Designing a minibinder against a DUF3368 domain-containing protein

How does a small protein hold a surface on which oily and charged side chains lie side by side? The site on our target, a DUF3368 domain-containing protein from Gammaproteobacteria, is mostly helical and mixes aliphatic and aromatic residues with arginines and glutamates. Covering nonpolar groups is favorable, but stripping water from a charge costs energy unless a partner repays it. All structures and binding effects described here are inferred by computation, not observed in experiments.

Target sequence: MKLLLIPVPFYILINEINNLRVLTLFEQIKLPDLVADELEGYNLNANELNITANVVICPIDHEQSLNIRQKLGQPLIHLTDAAVFILAQNANFSLPVLTDDLALRRQLEARDTLVIGSIGLLIRAYHQQLIDKTDIKSAIDSLFNESSLHLSQAFRLYVQQLLNELNLNF

Starting binder: MSDEELYELEYRIMKPHLDKLAEQEGIEFTEEEFRRVFARHPLGNLDPESLVRKIKKIKAARQ

A model of the two together, with the target as the first chain:
């Protein structure tokens, strides 16, 4: 499966659990160059990512990103999210996108794009034995306590019940 | 656990949450509509609010 984007906060989370093997769920990962530049600010460069996964950095015009952010009528969308949307648009919305940003998710889903959240990705990685029980419990606990990540009550309850059934209570 | 077993577990747990959100949104859907939207995917569609939006879109398209 090809994936267009992984948001910078998710890379930080994976790096904290020191398990970039989660990225091997995908045959190829496409990143806007702006996202790759931000990752270097967190000491996650393309060479390090490409040891573990097939990562392709895609140049996205900066002015085009500024313009699409304005066009979408949501000027609070981060510039990196706008670059992701352009990359998705260049693929004719045919590739799944990983994002936890609600504004970007709504724009992509309006165009019939499959959007994947960080928690859904972690559960699949655990199911495929790419991360162990300790790693997934720590990662999901961190996501639930992260004040900048807006998770609905329904989603939190669903995840809690799923974790209970998988014997992953925290 | 197989992929099929994980899908059925996710479906079974998700269904009540979707029913609550659908009631709040004033929509009804059939088991067939729900399973079509909750189609199996390697990474799963684990967001109940996203699934409800997809159902609304399907219903709007049937006008």
């Amino acid at each position: 499966m090809k994936l267009l984007l992984i948001p910078v906060p998710f890379y930080i989370l994976i790096n904290e659990i020191n398990n970039l093997r989660v990225l091997t769920l995908f045959e190829q990962i496409k990143l806007p160059d702006l996202v790759a530049d931000e990752l270097e600010g967190y000491n996650l460069n393309a060479n390090e990512l490409n040891i573990t996964a097939n990562v392709v950095i895609c140049p996205i015009d900066h002015e085009q990103s500024l313009n699409i952010r304005q066009k979408l009528g949501q000027p609070l969308i981060h510039l990196t999210d706008a670059a992701v949307f352009i990359l998705a648009q260049n693929a004719n919305f045919s590739l799944p996108v990983l994002t936890d940003d609600l504004a970007l998710r709504r724009q992509l889903e309006a165009r019939d794009t499959l959007v994947i959240g960080s928690i859904g990705l972690l559960i699949r990685a655990y199911h495929q034995q790419l991360i162990d029980k300790t790693d997934i419990k720590s990662a999901i606990d961190s996501l639930f306590n992260e004040s900048s990540l807006h998770l609905s009550q329904a989603f939190r309850l669903y995840v809690q019940q799923l974790l209970n059934e998988l014997n992953l209570n925290f | 656990m197989s992929d099929e077993e994980l899908y059925e577990l996710e479906y079974r747990i998700m269904k009540p949450h979707l029913d609550k959100l659908a009631e709040q949104e004033g929509i009804e859907f059939t088991e067939e509509e729900f399973r079509r939207v909750f189609a199996r995917h390697p990474l799963g569609n684990l967001d109940p609010e996203s699934l409800v939006r997809k159902i609304k879109k399907i219903k709007a398209a049937r006008q």

The binder has three helices and 63 residues, so higher numbers always belong to the target, and lower-numbered target residues are flagged as such. Mutations are always in the binder. Each mutant is made from, and compared with, the best design so far, called the reference.

1. What does S50E do in helix 3? Result: the mutant is a better predicted binder and becomes the reference. S50 hydrogen-bonds to E109, whereas E50 lies against L102 and forms a salt bridge with R106. The longer, acidic side chain seems to gain enough from that arginine to offset the like charge of nearby E109 and the loss of salt bridges from D47, R53 and K57.

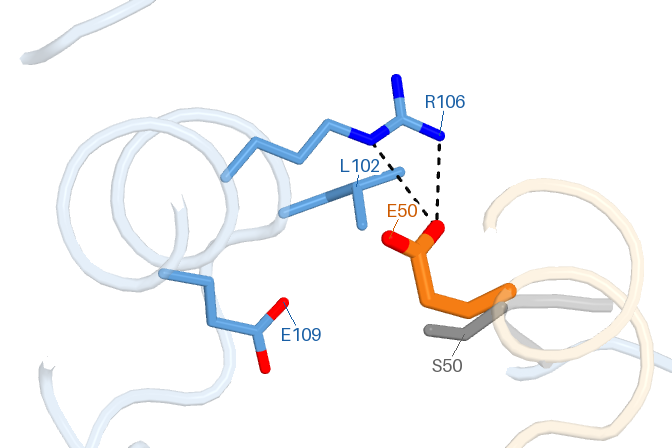
S50E near L102, R106 and E109, with the old binder laid onto the new pose, the old side chain gray, the new one orange and target residues blue. These views use one predicted model apiece and draw its polar contacts as dashes; the description keeps to bonds found in a majority of the models.

2. Near the start of helix 1, what follows from L6Q? Result: a far weaker binder is expected. L6 rests on H127, which the polar glutamine hardly reaches. The hydrogen bond from D3 to H127 and the contact of M1 with L166 also disappear, suggesting that the leucine seats this whole end of the helix.

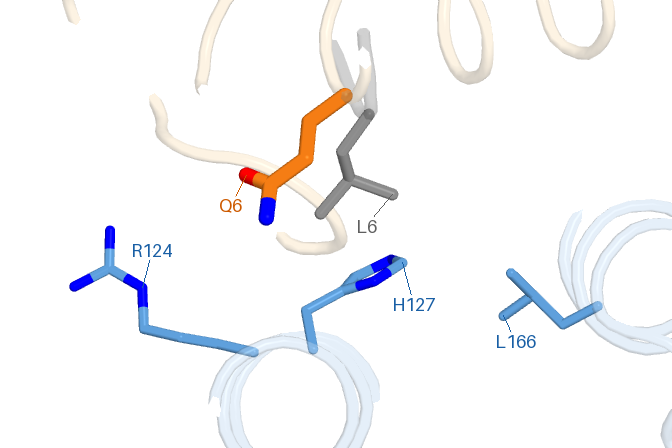
L6Q with target residues R124, H127 and L166.

3. How does D3T+P48M, in helices 1 and 3, compare? Result: it scores far below the reference. In the reference, D3 pairs with R124 and hydrogen-bonds to H127, while P48 sits against A154 and F155. The mutant cannot be placed reliably on the target, so its contacts are unknown and neither mutation can be singled out.

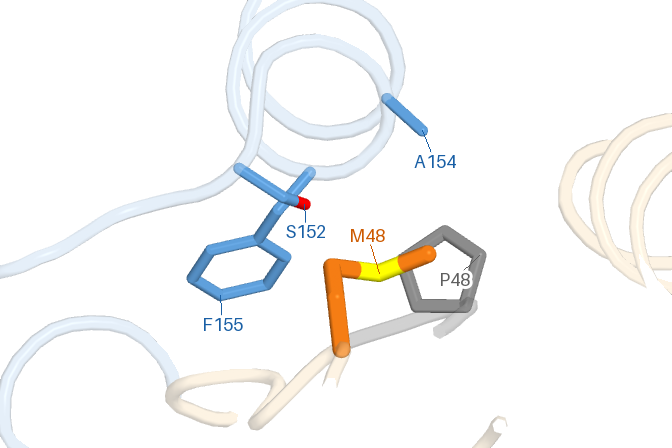
P48M near S152, A154 and F155, with the mutant laid onto the earlier design's pose.

4. What about P16E+L43W, in helix 1 and the loop before helix 3? Result: a stronger binder is expected, and both mutations are carried forward. P16 has no stable partner, but E16 hydrogen-bonds to Q161. L43 touches only R124, while the broad indole of W43 also reaches I116 and the target's L25 and F26. Either the added nonpolar coverage or the new hydrogen bond could account for the gain.

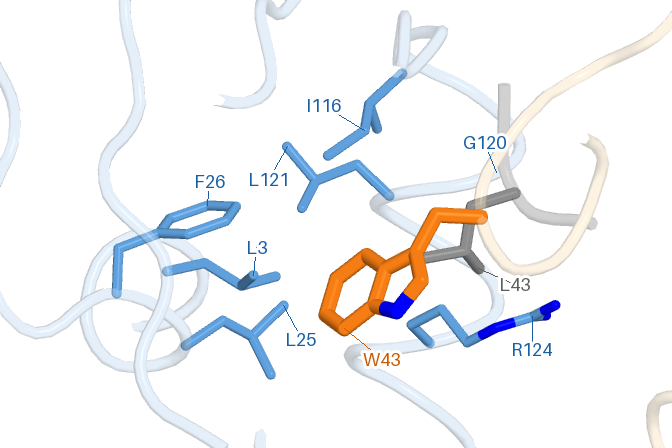
L43W among the target's L25, F26, I116, G120, L121 and R124.

5. Does M1Q+R40Y, at the N-terminus and in helix 2, matter? Result: it scores about level with the reference, which stays. Q1 keeps the backbone hydrogen bond to H127 but gives up methionine's packing against H127 and L166. Y40 trades a salt bridge with D112 for a glancing contact with L114. These interactions may be worth little, or L6, which now reaches L166, may compensate.

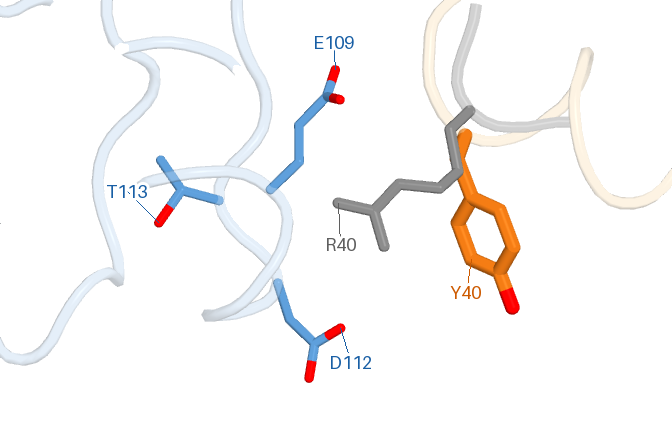
R40Y with target residues E109, D112 and T113.

6. Where does M14N+L18V+N45V, in helix 1 and the loop, take us? Result: to a better predicted binder, the new reference with all three mutations. N14 touches Y158 as methionine does, and position 18 has no lasting target contact in either form. N45 meets I119 and F155 and hydrogen-bonds to the G120 backbone. V45 gives up that bond but nestles among I119, G120, I123, F155 and Y158, while the G44 backbone gains a hydrogen bond to Y158. A nonpolar residue in a nonpolar hollow is a plausible explanation, though this mutant does not isolate it.

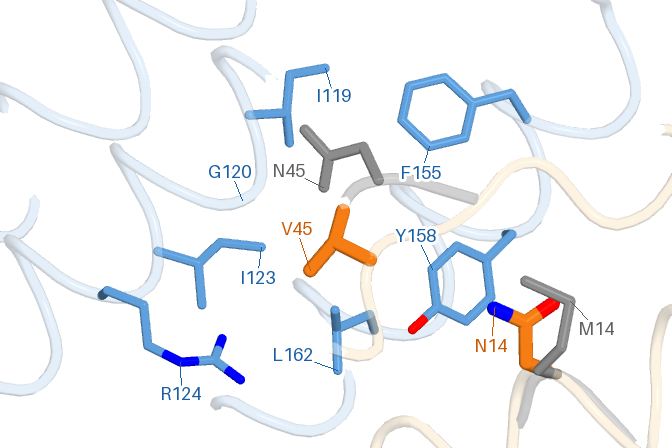
N45V and M14N with target residues I119, G120, I123, F155 and Y158.

7. What happens with V45A alone? Result: the mutant is a poorer predicted binder. Of the hollow that valine occupies, alanine only grazes Y158. Both side chains are nonpolar, so the lesson appears to be size: a single methyl group leaves the space underfilled.

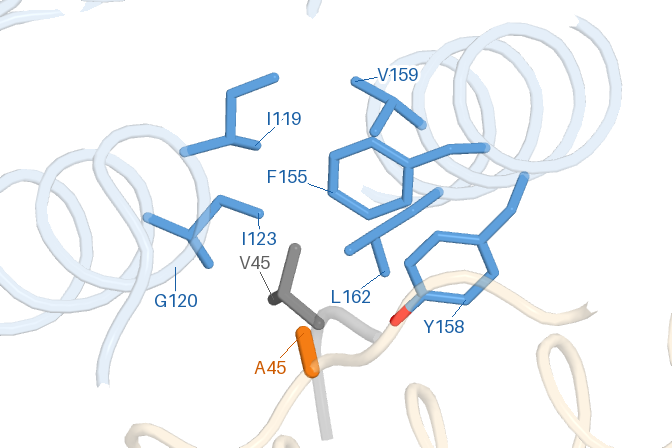
V45A with target residues I119, I123, F155, Y158 and L162.

8. How does E10L+H17L+R40E, across helices 1 and 2, fare? Result: it scores below the reference. L10 stays against L162 and gains a backbone hydrogen bond to Y158, but cannot replace the salt bridge from E10 to R124. L17 keeps Y158 while losing histidine's contact with L157 and its hydrogen bond to Q161. Position 40 skims L114 either way. The lost polar pairings are the likely cost.

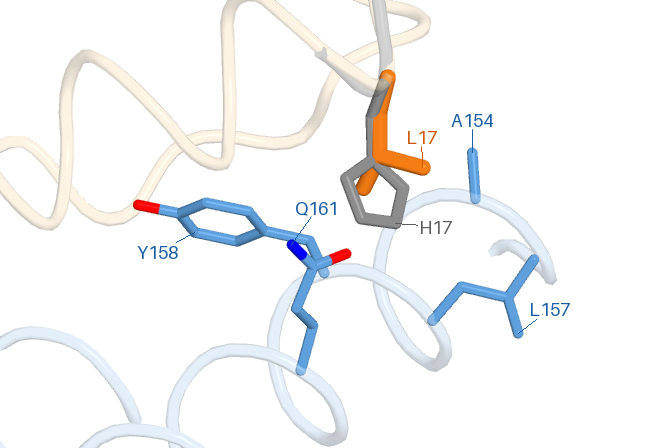
H17L with target residues A154, L157, Y158 and Q161.

9. What is the effect of L46N+R53L, in the loop and helix 3? Result: a weaker binder is expected. Leucine and asparagine at 46 both merely brush R105, F155 and Y158. L53 removes a positive charge near R106, but also most of the packing that R53 provides there. Elsewhere, L6 loses R124 and L166, and V45 loses I123. Relieving a repulsion need not help when fit suffers, though the mutations' shares are unclear.

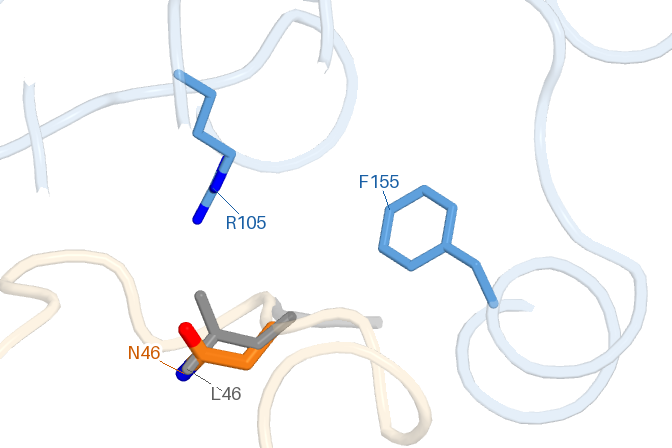
L46N with target residues R105 and F155.

10. And L6Q+E16H+V45M, in helix 1 and the loop? Result: this is a much poorer predicted binder. Q6 retains only faint contact with I123, H127 and L166, and H16 loses the hydrogen bond to Q161. M45 keeps valine's partners and adds L162. Since L6Q is very costly alone in mutant 2, it may explain the drop, leaving methionine's merit at 45 unsettled.

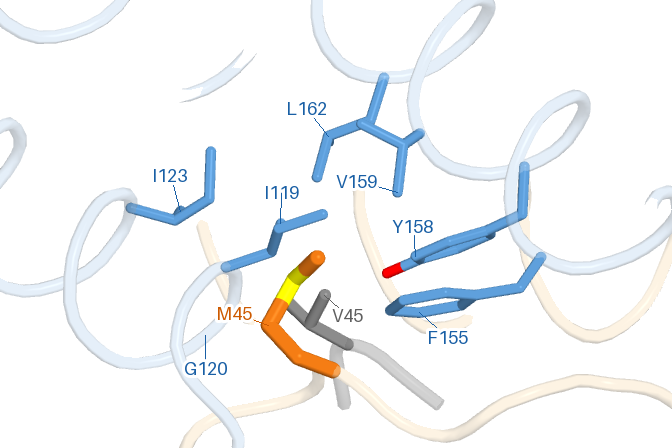
V45M with target residues I119, I123, F155, Y158 and L162.

11. What if E50S restores the original serine? Result: the mutant scores far below the reference. Serine recovers its hydrogen bond to E109 but forfeits L102 and the R106 salt bridge, and distant L6 loses I123 and L166. With mutant 1, this isolates the preference for glutamate in both directions and suggests that it helps set the whole binder's pose.

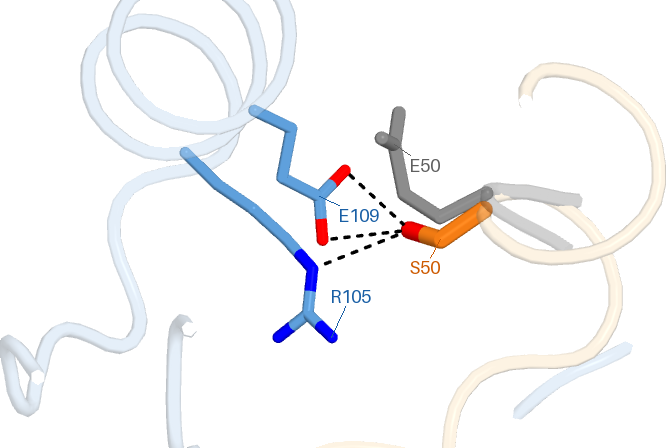
E50S near R105 and E109, with the old binder laid onto the new pose.

12. How does the design respond to S2E+L21I+L46V, at the N-terminus, in helix 1 and in the loop? Result: predicted binding is essentially unchanged, and the reference stands. Before and after, position 2 only skims H127, position 21 A154, and position 46 F155 and Y158. Such marginal contacts probably leave little to win or lose.

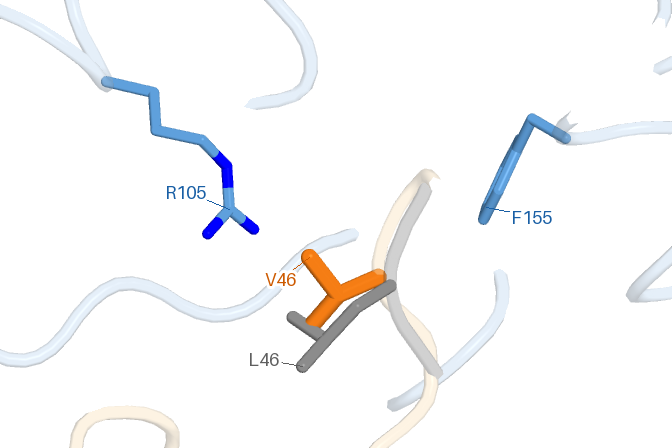
L46V with target residues R105 and F155.

13. What comes of E10L+D47E, in helix 1 and the loop? Result: the mutant is expected to be a far weaker binder. L10 again keeps L162 without the R124 salt bridge. E47 stays against F155 but loses aspartate's hydrogen bond to S152. Its charge is the same, so the extra methylene may carry the carboxylate out of position, although both mutations could contribute.

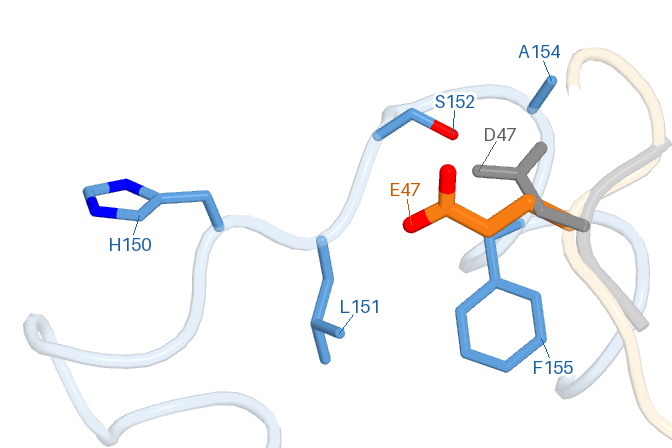
D47E with target residues H150, L151, S152, A154 and F155.

14. Can P42V+P48Y replace the prolines in the loop and at the start of helix 3? Result: the mutant falls far below the reference. V42 leaves L114 and just reaches R105, while Y48 keeps A154 but loses Y158. Helix 1 also sheds contacts with L157, Y158 and E165. Proline restricts the backbone, so one or both may hold the loop in a shape that suits the site.

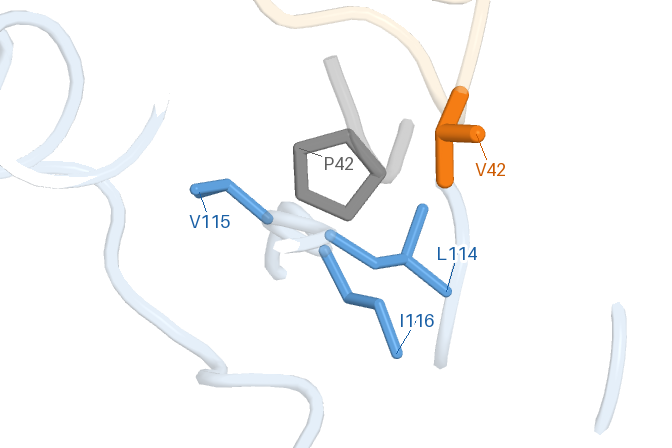
P42V near L114, V115 and I116, with the old binder laid onto the new pose.

15. What does N14F+D47E+K54A do in helix 1, the loop and helix 3? Result: it yields a much poorer predicted binder. F14 touches Y158, as asparagine does. E47 again misses S152, and A54 loses lysine's salt bridge with E109 along with its unfavorable proximity to R105. In the loop, W43 loses G120, G44 its bond to Y158, and V45 its contact with I123. A displaced loop may be responsible, but no single mutation can be blamed.

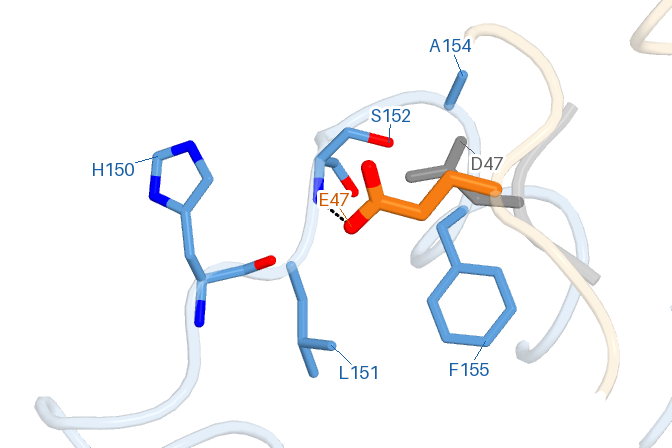
D47E with target residues S152, A154 and F155.

16. How about M1I+E10D+R40N, at the N-terminus and in helices 1 and 2? Result: a weaker binder is expected. I1 loses the backbone hydrogen bond to H127 and only brushes H127 and L166, while position 40 remains marginal. The shorter D10 hydrogen-bonds to Y158 instead of pairing with R124. Both replacements tried at 10 lose that bridge, hinting that length matters alongside charge, though neither is tested alone.

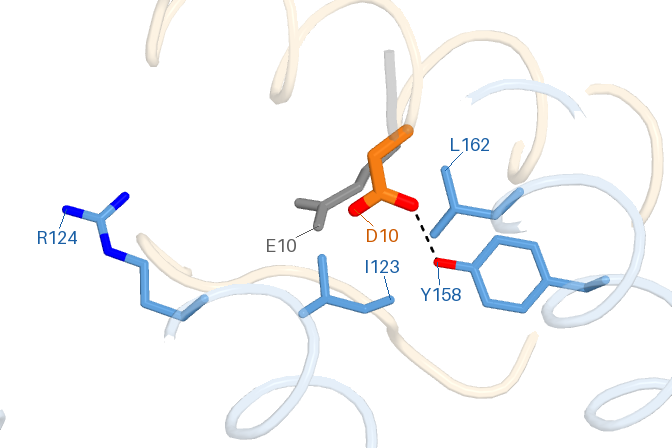
E10D with target residues I123, R124, Y158 and L162.

17. What follows from R12N+D47E+E50Q, in helix 1, the loop and helix 3? Result: it scores far below the reference. N12 loses the salt bridge from R12 to E165. E47 finds R105 but once more lacks the bond to S152. Neutral Q50 turns from L102 and R106 to E109, as serine does, which fits a need for negative charge there without isolating it.

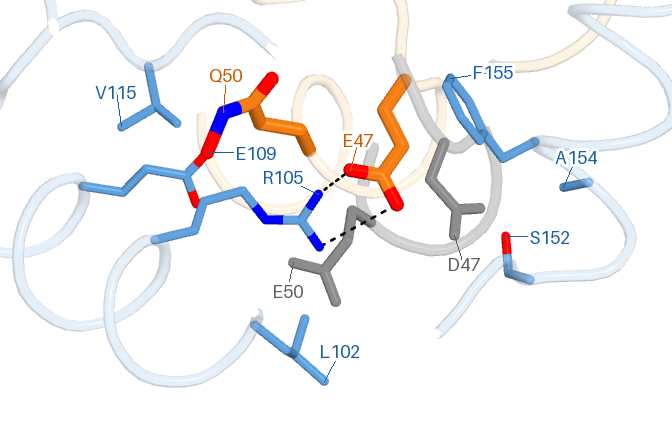
E50Q and D47E with target residues L102, R105, E109, S152 and F155.

18. What does F29Y+F38M+W43L do in the loops and helix 2? Result: the mutant is a poorer predicted binder. Positions 29 and 38 make no consistent target contact before or after, though they could affect the fold. W43 covers I116, G120, L121 and R124, whereas L43 meets only L114. This agrees with mutant 4 in suggesting that the patch suits a large, flat ring.

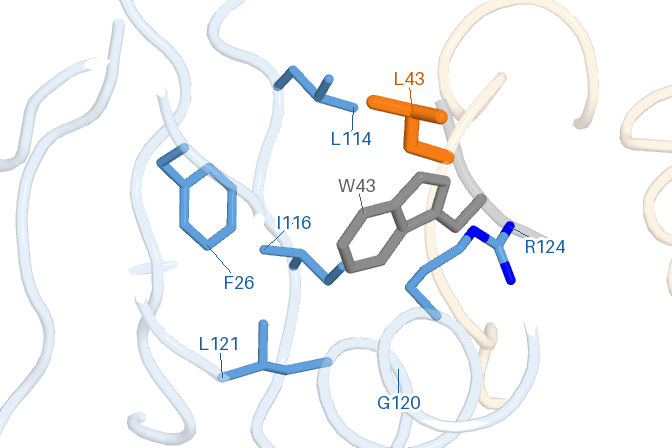
W43L among the target's F26, L114, I116, G120, L121 and R124.

The best design overall is mutant 6, carrying M14N+P16E+L18V+L43W+N45V+S50E. It is a far better predicted binder than the starting design, and its interface is modelled with confidence.

Final binder: MSDEELYELEYRINKEHVDKLAEQEGIEFTEEEFRRVFARHPWGVLDPEELVRKIKKIKAARQ

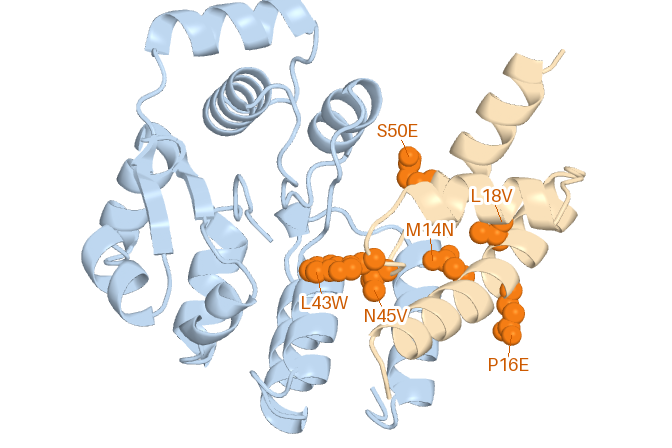
The whole final complex, with the target pale blue, the binder pale orange and side chains that differ from the start as orange spheres.

What does this target want? The predictions favor nonpolar anchors with well-placed charges around them. Single mutations give the firmest evidence: leucine at binder position 6 against I123, H127 and L166; valine at 45 in the hollow lined by I119, I123, F155 and Y158; and glutamate at 50 facing R106. Combined mutations also point to tryptophan at 43 over I116 and L121, glutamate at 10 for R124, aspartate at 47 for S152, E16 and H17 for Q161, and prolines at 42 and 48. Binder residues L9 and I13 cover L162 but are untested, while positions 2, 21 and 40 appear more forgiving.

The predictions argue against a polar residue at 6, too small a residue at 45, and a neutral one at 50. They also advise caution in changing the length of the acids at 10 and 47, since the same charge at a different reach can miss its partner.